Student: The target is the endoribonuclease YbeY: MTIEVTNTSGRLVPSDEITSLLTFAMGQLNLNPECDLNVGFIDDDYMTQLHIKWMDEPGSTDVLSFPMDMPENEGDVVTLGDIMISPVFAADQARVAGHSAEDEIYILATHALLHIIGYDHADSAEERVMFALQEKIVENWKNK

The starting binder is a nanobody: EVQLVESGGGLVQAGGSLRLSCVASGINLGFNANAWYRQPPGNERDWVATIIFGLTAEADSVKGRFTVSRDNAKNTLYLQMNSLEPEDTATYYCWDFRNKIWGQGTLVTVSS

Computed backbone of the complex, before any changes:
């Protein structure tokens, strides 16, 4: 199992919890625990550069996901992709929403994993599905 | 050819039950997230329930009344609908997230 977490954001981030959560989430989704997944906590300037370059959208955002390989069969070992999170952006969202920055980061990381394995929220109906699944995974993880 | 075919719809009295089926051919459902959506008359499609392996999620409006399940040996997605209400009247569609395909739909009409 290879979940690598790096932090170039300049902020304290819940690296150990993110590793634990994403390991748990992969199990919930029947992904092989030996799949590779990289998580980067980055500052808002770099997030802005990535957002423009890869999504052709201005400004920063909370999370970007970069899928690499899709598992085709149950049990496949692949490099799933990269997840980039702005803890500054996440903290601002959490403050407005009235919950902790860590809780926001947990949701964002789980959301990004679902995106990487092909679960999209291009419309509002799919968004509700994604939100429901990611909340259930985080809640299950907290209660394990 | 790749197809999803829904069945099991019909007319039912309020408080009743129906079980919908969605049979897949040309793809295997077992590795994908699969969902039920519904389109009430004159409205957009609304999400109903999703299954991904052993994890299920349901819309608040149907939680406790509807259960999604899948039988991988039969390559079939199910929706068990209990305690039906007139507001559940809709065409029900199955959806496969990986292959991005819809079924043709099956009409459920719930009368008072």
């Amino acid at each position: 199992m290879t979940i690598e977490v790096t932090n170039t954001s300049g902020r304290l981030v819940p690296s150990d919890e993110i590793t634990s959560l994403l390991t748990f989430a992969m199990g919930q989704l029947n992904l092989n625990p030996e799949c590779d997944l990289n998580v980067g906590f980055i500052d808002d300037d770099y997030m802005t550069q990535l957002h423009i370059k890869w999504m052709d959208e201005p400004g920063s955002t909370d999370v970007l996901s970069f899928p690499m390989d899709m598992p085709e069969n149950e049990g496949d070992v692949v490099t799933l992709g990269d997840i980039m999170i702005s803890p500054v952006f996440a903290a601002d969202q959490a403050r407005v929403a009235g919950h902790s920055a860590e809780d926001e980061i947990y949701i964002l990381a789980t959301h990004a994993l679902l995106h990487i394995i092909g679960y999209d929220h291009a419309d509002s109906a799919e968004e509700r599905v994604m939100f429901a699944l990611q909340e259930k995974i985080v809640e299950n993880w907290k209660n394990k | 050819e790749v197809q999803l075919v829904e069945s099991g719809g019909g007319l039912v009295q309020a408080g009743g039950s129906l079980r919908l089926s969605c049979v897949a051919s040309g793809i295997n459902l077992g590795f994908n997230a699969n969902a039920w959506y519904r389109q009430p008359p004159g409205n957009e499609r609304d999400w109903v329930a999703t299954i991904i392996f052993g994890l299920t999620a349901e819309a608040d409006s149907v939680k406790g009344r509807f259960t999604v399940s899948r039988d991988n040996a039969k390559n079939t997605l199910y929706l068990q609908m209990n305690s039906l209400e007139p507001e559940d009247t809709a065409t029900y569609y199955c959806w496969d997230f990986r292959n991005k395909i819809w079924g043709q739909g099956t009409l459920v009409t719930v009368s008072s």

With each chain numbered sequentially, where do they meet?

Tutor: At a largely helical site. Binder CDR2 lies against target L29, Y119, L133 and I137, framework W47 covers target R128, V129 and A132, and CDR3's F97 meets target Y119, E126 and V129. All structures and binding outcomes here are predicted by computation rather than measured.

Student: What do F53G and T56E do in CDR2?

Tutor: They are predicted to improve binding, and this mutant becomes the working design. Position 53 gives up its packing against target N30 and E74, while binder G54 gains a backbone hydrogen bond with target Q28. E56 keeps the backbone bond to target K136. Glycine may let the loop settle, but neither change is tested alone.

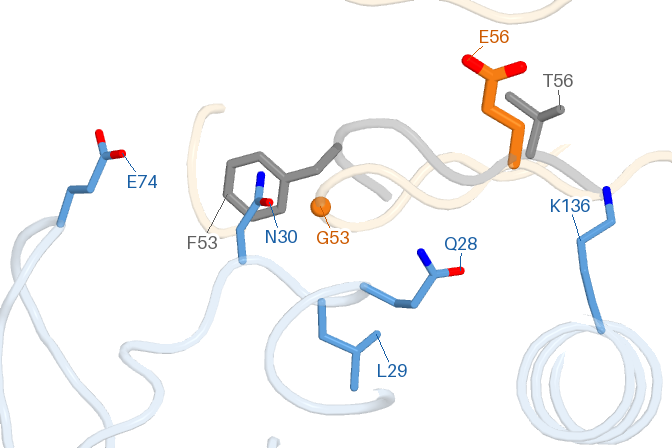
F53G and T56E near target Q28, N30, E74 and K136, with old side chains gray, new ones orange and target residues blue. Throughout, dashed lines are the polar contacts of just the one model drawn; the description keeps to bonds found in a majority of the models.

Student: And T50E with L55Y?

Tutor: That pair is predicted to impair binding severely. Binder T50 rests on target V129, and L55 on target L133, K136 and I137, whereas the mutant has no reliable placement. Charge or extra bulk may suit this mostly nonpolar surface poorly.

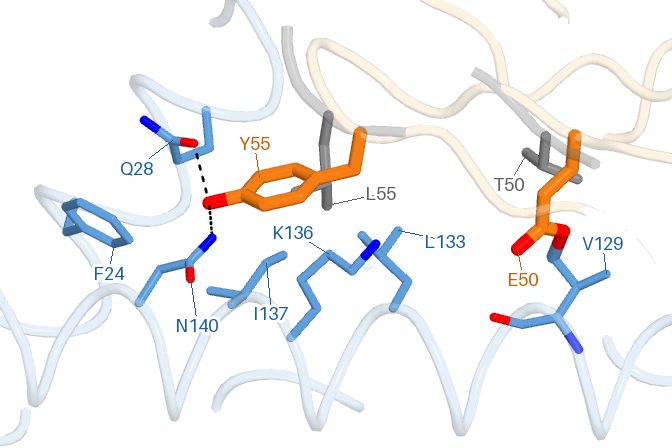
T50E and L55Y beside target V129, L133, K136 and I137.

Student: What about L55R with F97Y?

Tutor: Predicted binding is greatly impaired. Leucine's fit against target L133 and I137 and phenylalanine's against target Y119 and E126 are both altered, and no dependable structure shows which matters.

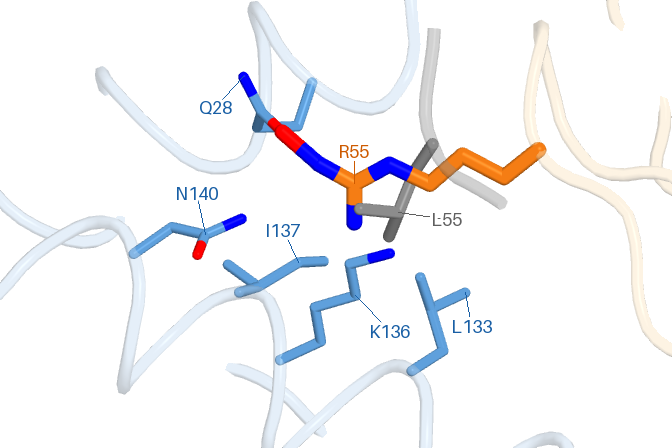
L55R near target Q28, L133, K136 and I137.

Student: And L55F by itself?

Tutor: It is predicted to impair binding, and the docking is uncertain. Phenylalanine is hydrophobic too, so size or shape is the likely difficulty beside target L133 and I137.

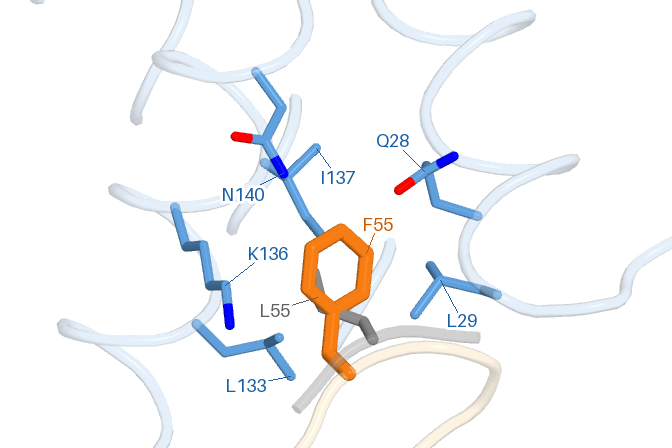
L55F beside target L29, L133, K136 and I137.

Student: How do F31Y in CDR1 and G53D fare?

Tutor: They are predicted to impair binding sharply. Binder F31 lies along target E72, N73 and E74, while G53 grazes target Q28, L29 and N30. Aspartate might be unwelcome near the acidic loop, but the mutant cannot be placed well enough to tell.

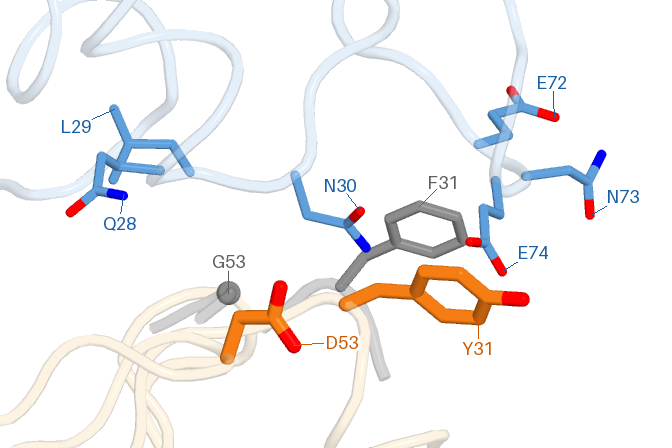
F31Y and G53D near target Q28, N30, E72 and E74.

Student: What does F31I do?

Tutor: Predicted binding is about the same, so F31 stays. Isoleucine contacts target P71 and E74, suggesting that this loop does not require an aromatic partner.

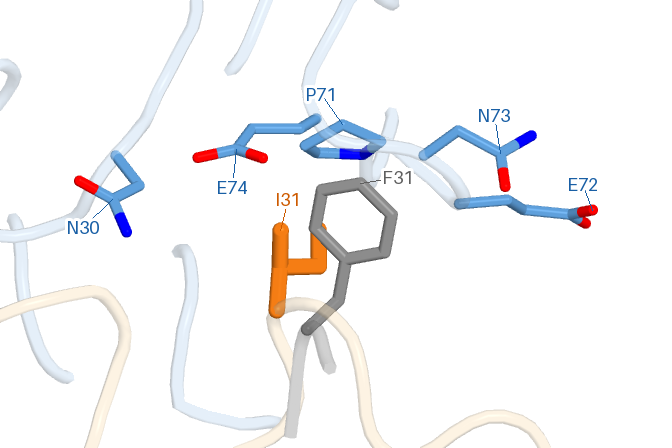
F31I beside target P71, E72, N73 and E74.

Student: What about G54Q in CDR2 with R98N in CDR3?

Tutor: This mutant is predicted to improve binding and becomes the working design. Q54 keeps the backbone bond with target Q28 and adds hydrogen bonds to target N30 and the backbone of target G27. Where R98 only brushes target P71, N98 hydrogen-bonds to target Y119. Amides both donate and accept hydrogen bonds, which plausibly suits both spots, though the credit cannot be divided.

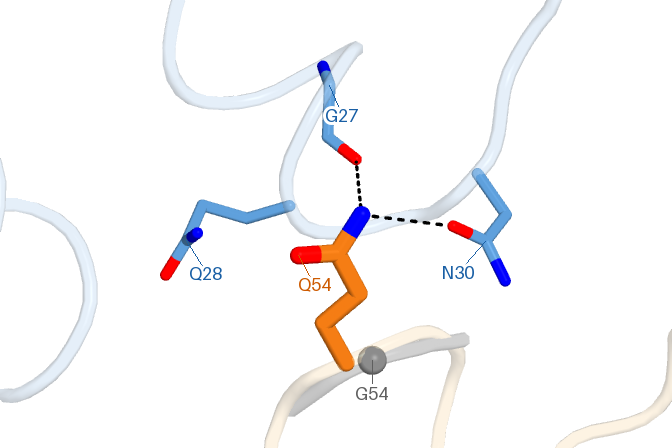
G54Q with target G27, Q28 and N30.

Student: And F31M?

Tutor: It leaves predicted binding essentially unchanged and is not kept. Methionine retains the ring's contacts with target N73 and E74, though not P71, and binder N98 loses its bond to target Y119.

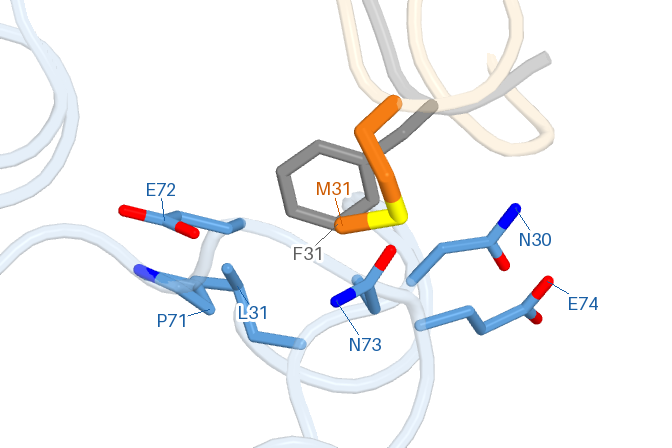
F31M near target P71, N73 and E74.

Student: What happens with N32K and A57Q?

Tutor: Binding is predicted to be badly impaired, with no trustworthy pose. Binder N32 in CDR1 only skims target Y119, as A57 in CDR2 does target A132 and L133. Longer side chains may not fit, but such light contacts explain little.

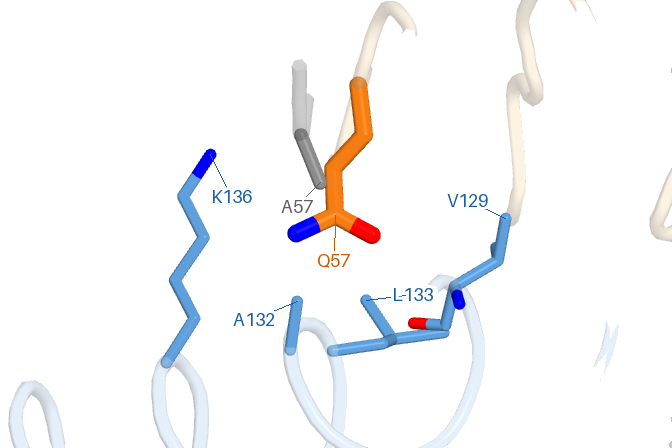
A57Q beside target V129, A132, L133 and K136.

Student: And N98H?

Tutor: Histidine is predicted to impair binding. It loses asparagine's hydrogen bond to target Y119 and finds no lasting contact instead. The small amide probably has a more suitable geometry.

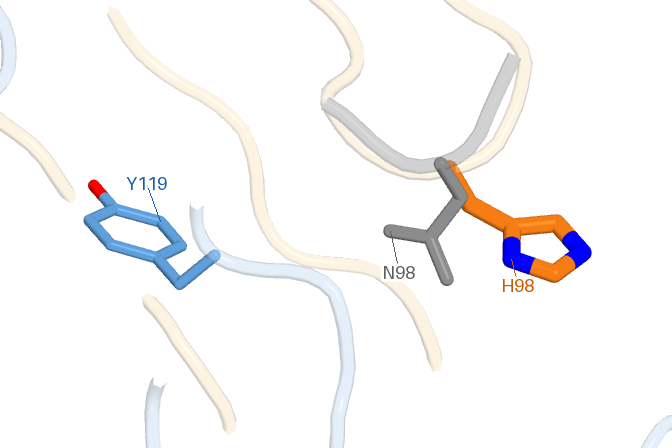
N98H beside target Y119.

Student: How does L55V fare?

Tutor: It is predicted to improve binding and joins the working design. Valine touches the same target residues as leucine: Q28, K136 and I137. Elsewhere, binder F97 regains target E126, and N98 switches its hydrogen bond from target Y119 to the backbone of target I117. Given the larger residues tried here, a compact one may let the whole interface seat better.

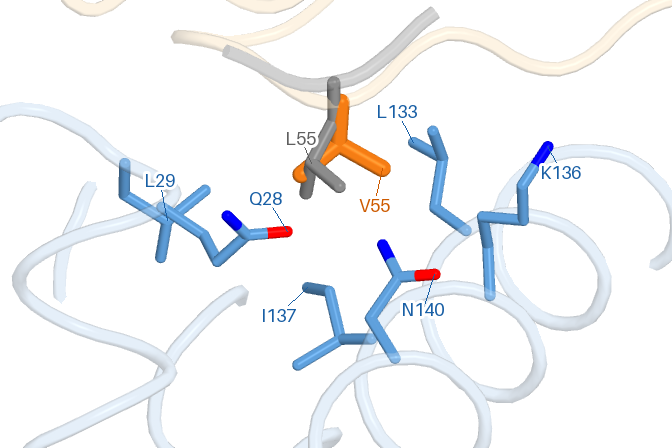
L55V against target Q28, L133, K136 and I137.

Student: What about I52L, also in CDR2?

Tutor: Predicted binding improves, so it is carried forward. Leucine keeps isoleucine's contacts with target L29 and L133 and adds target Y119, to which binder N98 bonds again. The two side chains are the same size, so branching farther from the backbone seems to fit this hydrophobic patch better.

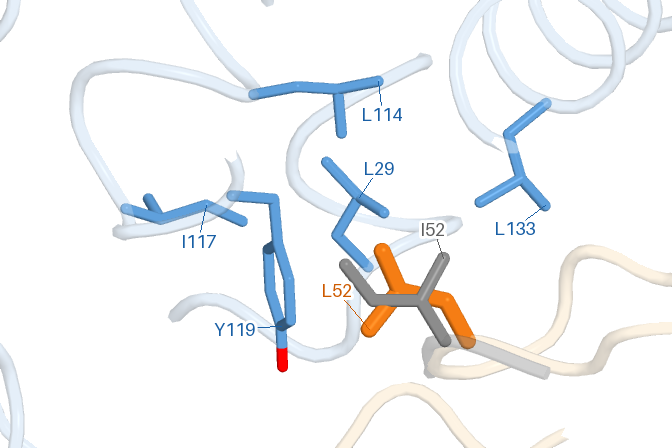
I52L among target L29, I117, Y119 and L133.

Student: And G53K with F97K?

Tutor: They make little difference to predicted binding, and neither is kept. K53 forms a salt bridge with target E74 that glycine cannot. K97 trades the ring's packing on target V129 and M130 for a salt bridge with target E126 and a bond to target D120's backbone. Binder N98 loses its hydrogen bond, so gains and losses may cancel.

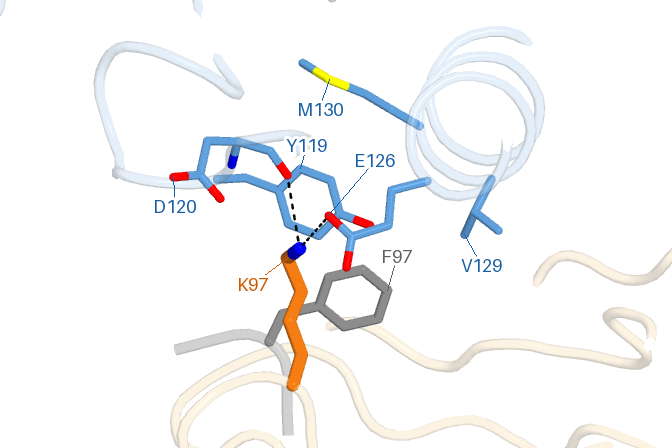
F97K near target Y119, D120, E126, V129 and M130.

Student: What does L52F do?

Tutor: It is predicted to impair binding. The ring reaches target I117 but leaves target L133, while binder N98 loses target Y119 and binder K100 loses a salt bridge with target E126. The added bulk may push CDR3 out of position.

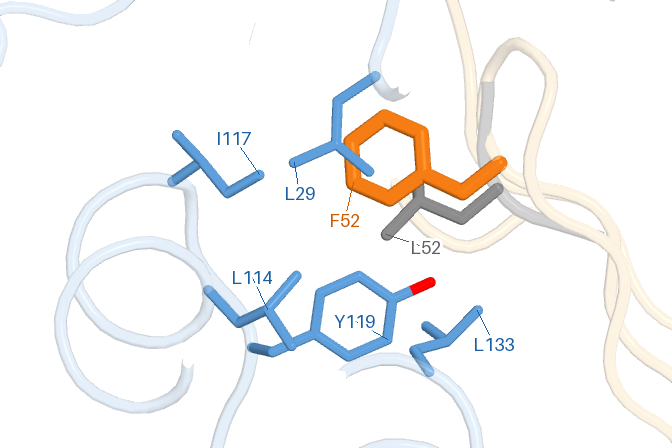
L52F among target L29, I117, Y119 and L133.

Student: What about Q54R with W95K?

Tutor: Together they impair predicted binding. R54 keeps the bonds to target Q28 and N30 but not G27. In CDR3, W95's faint touch on target E126 disappears, and binder F97 and K100 lose that glutamate too. Either change could be responsible.

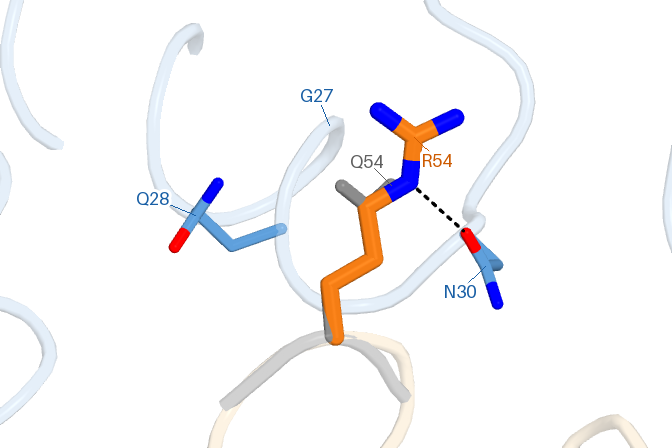
Q54R with target G27, Q28 and N30.

Student: And F97Y alone?

Tutor: Predicted binding holds about level, and F97 stays. Tyrosine still lies on target Y119 and E126, exchanging contacts with target V129 and M130 for a hydrogen bond to target D120's backbone. This points toward L55R as the trouble in the earlier pair, although the working design differs.

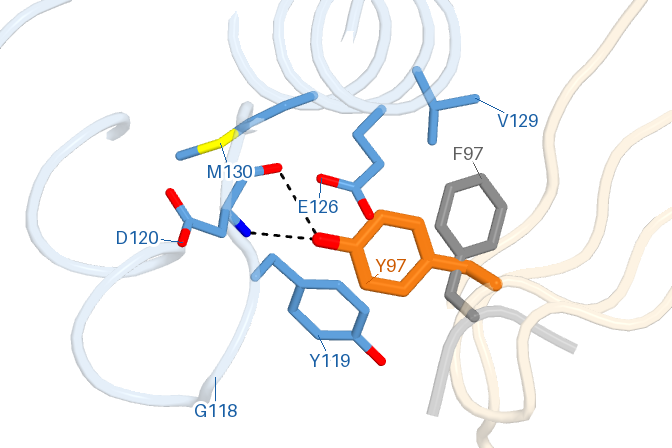
F97Y near target Y119, D120, E126, V129 and M130.

Student: How about F31N?

Tutor: No real shift in binding is predicted, so it is not adopted. Packing against target E74 gives way to a hydrogen bond with target N30, apparently an even trade.

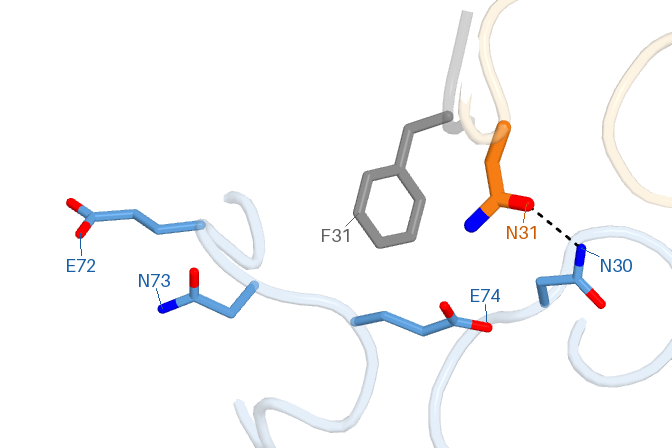
F31N beside target N30 and E74.

Student: Which design comes out best overall?

Tutor: The one carrying I52L, F53G, G54Q, L55V, T56E and R98N, which together are predicted to improve binding greatly over the start, with a confidently modelled interface.

Its sequence is: EVQLVESGGGLVQAGGSLRLSCVASGINLGFNANAWYRQPPGNERDWVATILGQVEAEADSVKGRFTVSRDNAKNTLYLQMNSLEPEDTATYYCWDFNNKIWGQGTLVTVSS

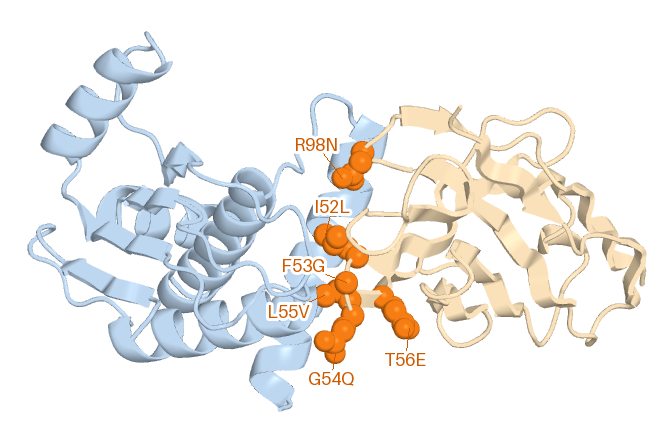
The whole final complex, with the target pale blue, the binder pale orange and the changed side chains as orange spheres.

Student: So what does this target want from a binder?

Tutor: The predictions favor a closely fitted hydrophobic center: leucine at binder 52 against target L29, Y119 and L133, and compact valine at 55 against target L133 and I137. Binder W47 and T50 cover target V129, though neither is varied alone.

Around that center they favor amides, with Q54 bonding to target G27, Q28 and N30, and N98 to target Y119. Binder 97 takes phenylalanine or tyrosine against target Y119, and 31 tolerates nonpolar or polar residues.

They disfavor aromatic rings at binder 52 and 55, and histidine at 98. The pairs T50E with L55Y, L55R with F97Y, F31Y with G53D, and N32K with A57Q fare especially poorly. New salt bridges bring no predicted gain in the mutant that gives up packing and a hydrogen bond for them.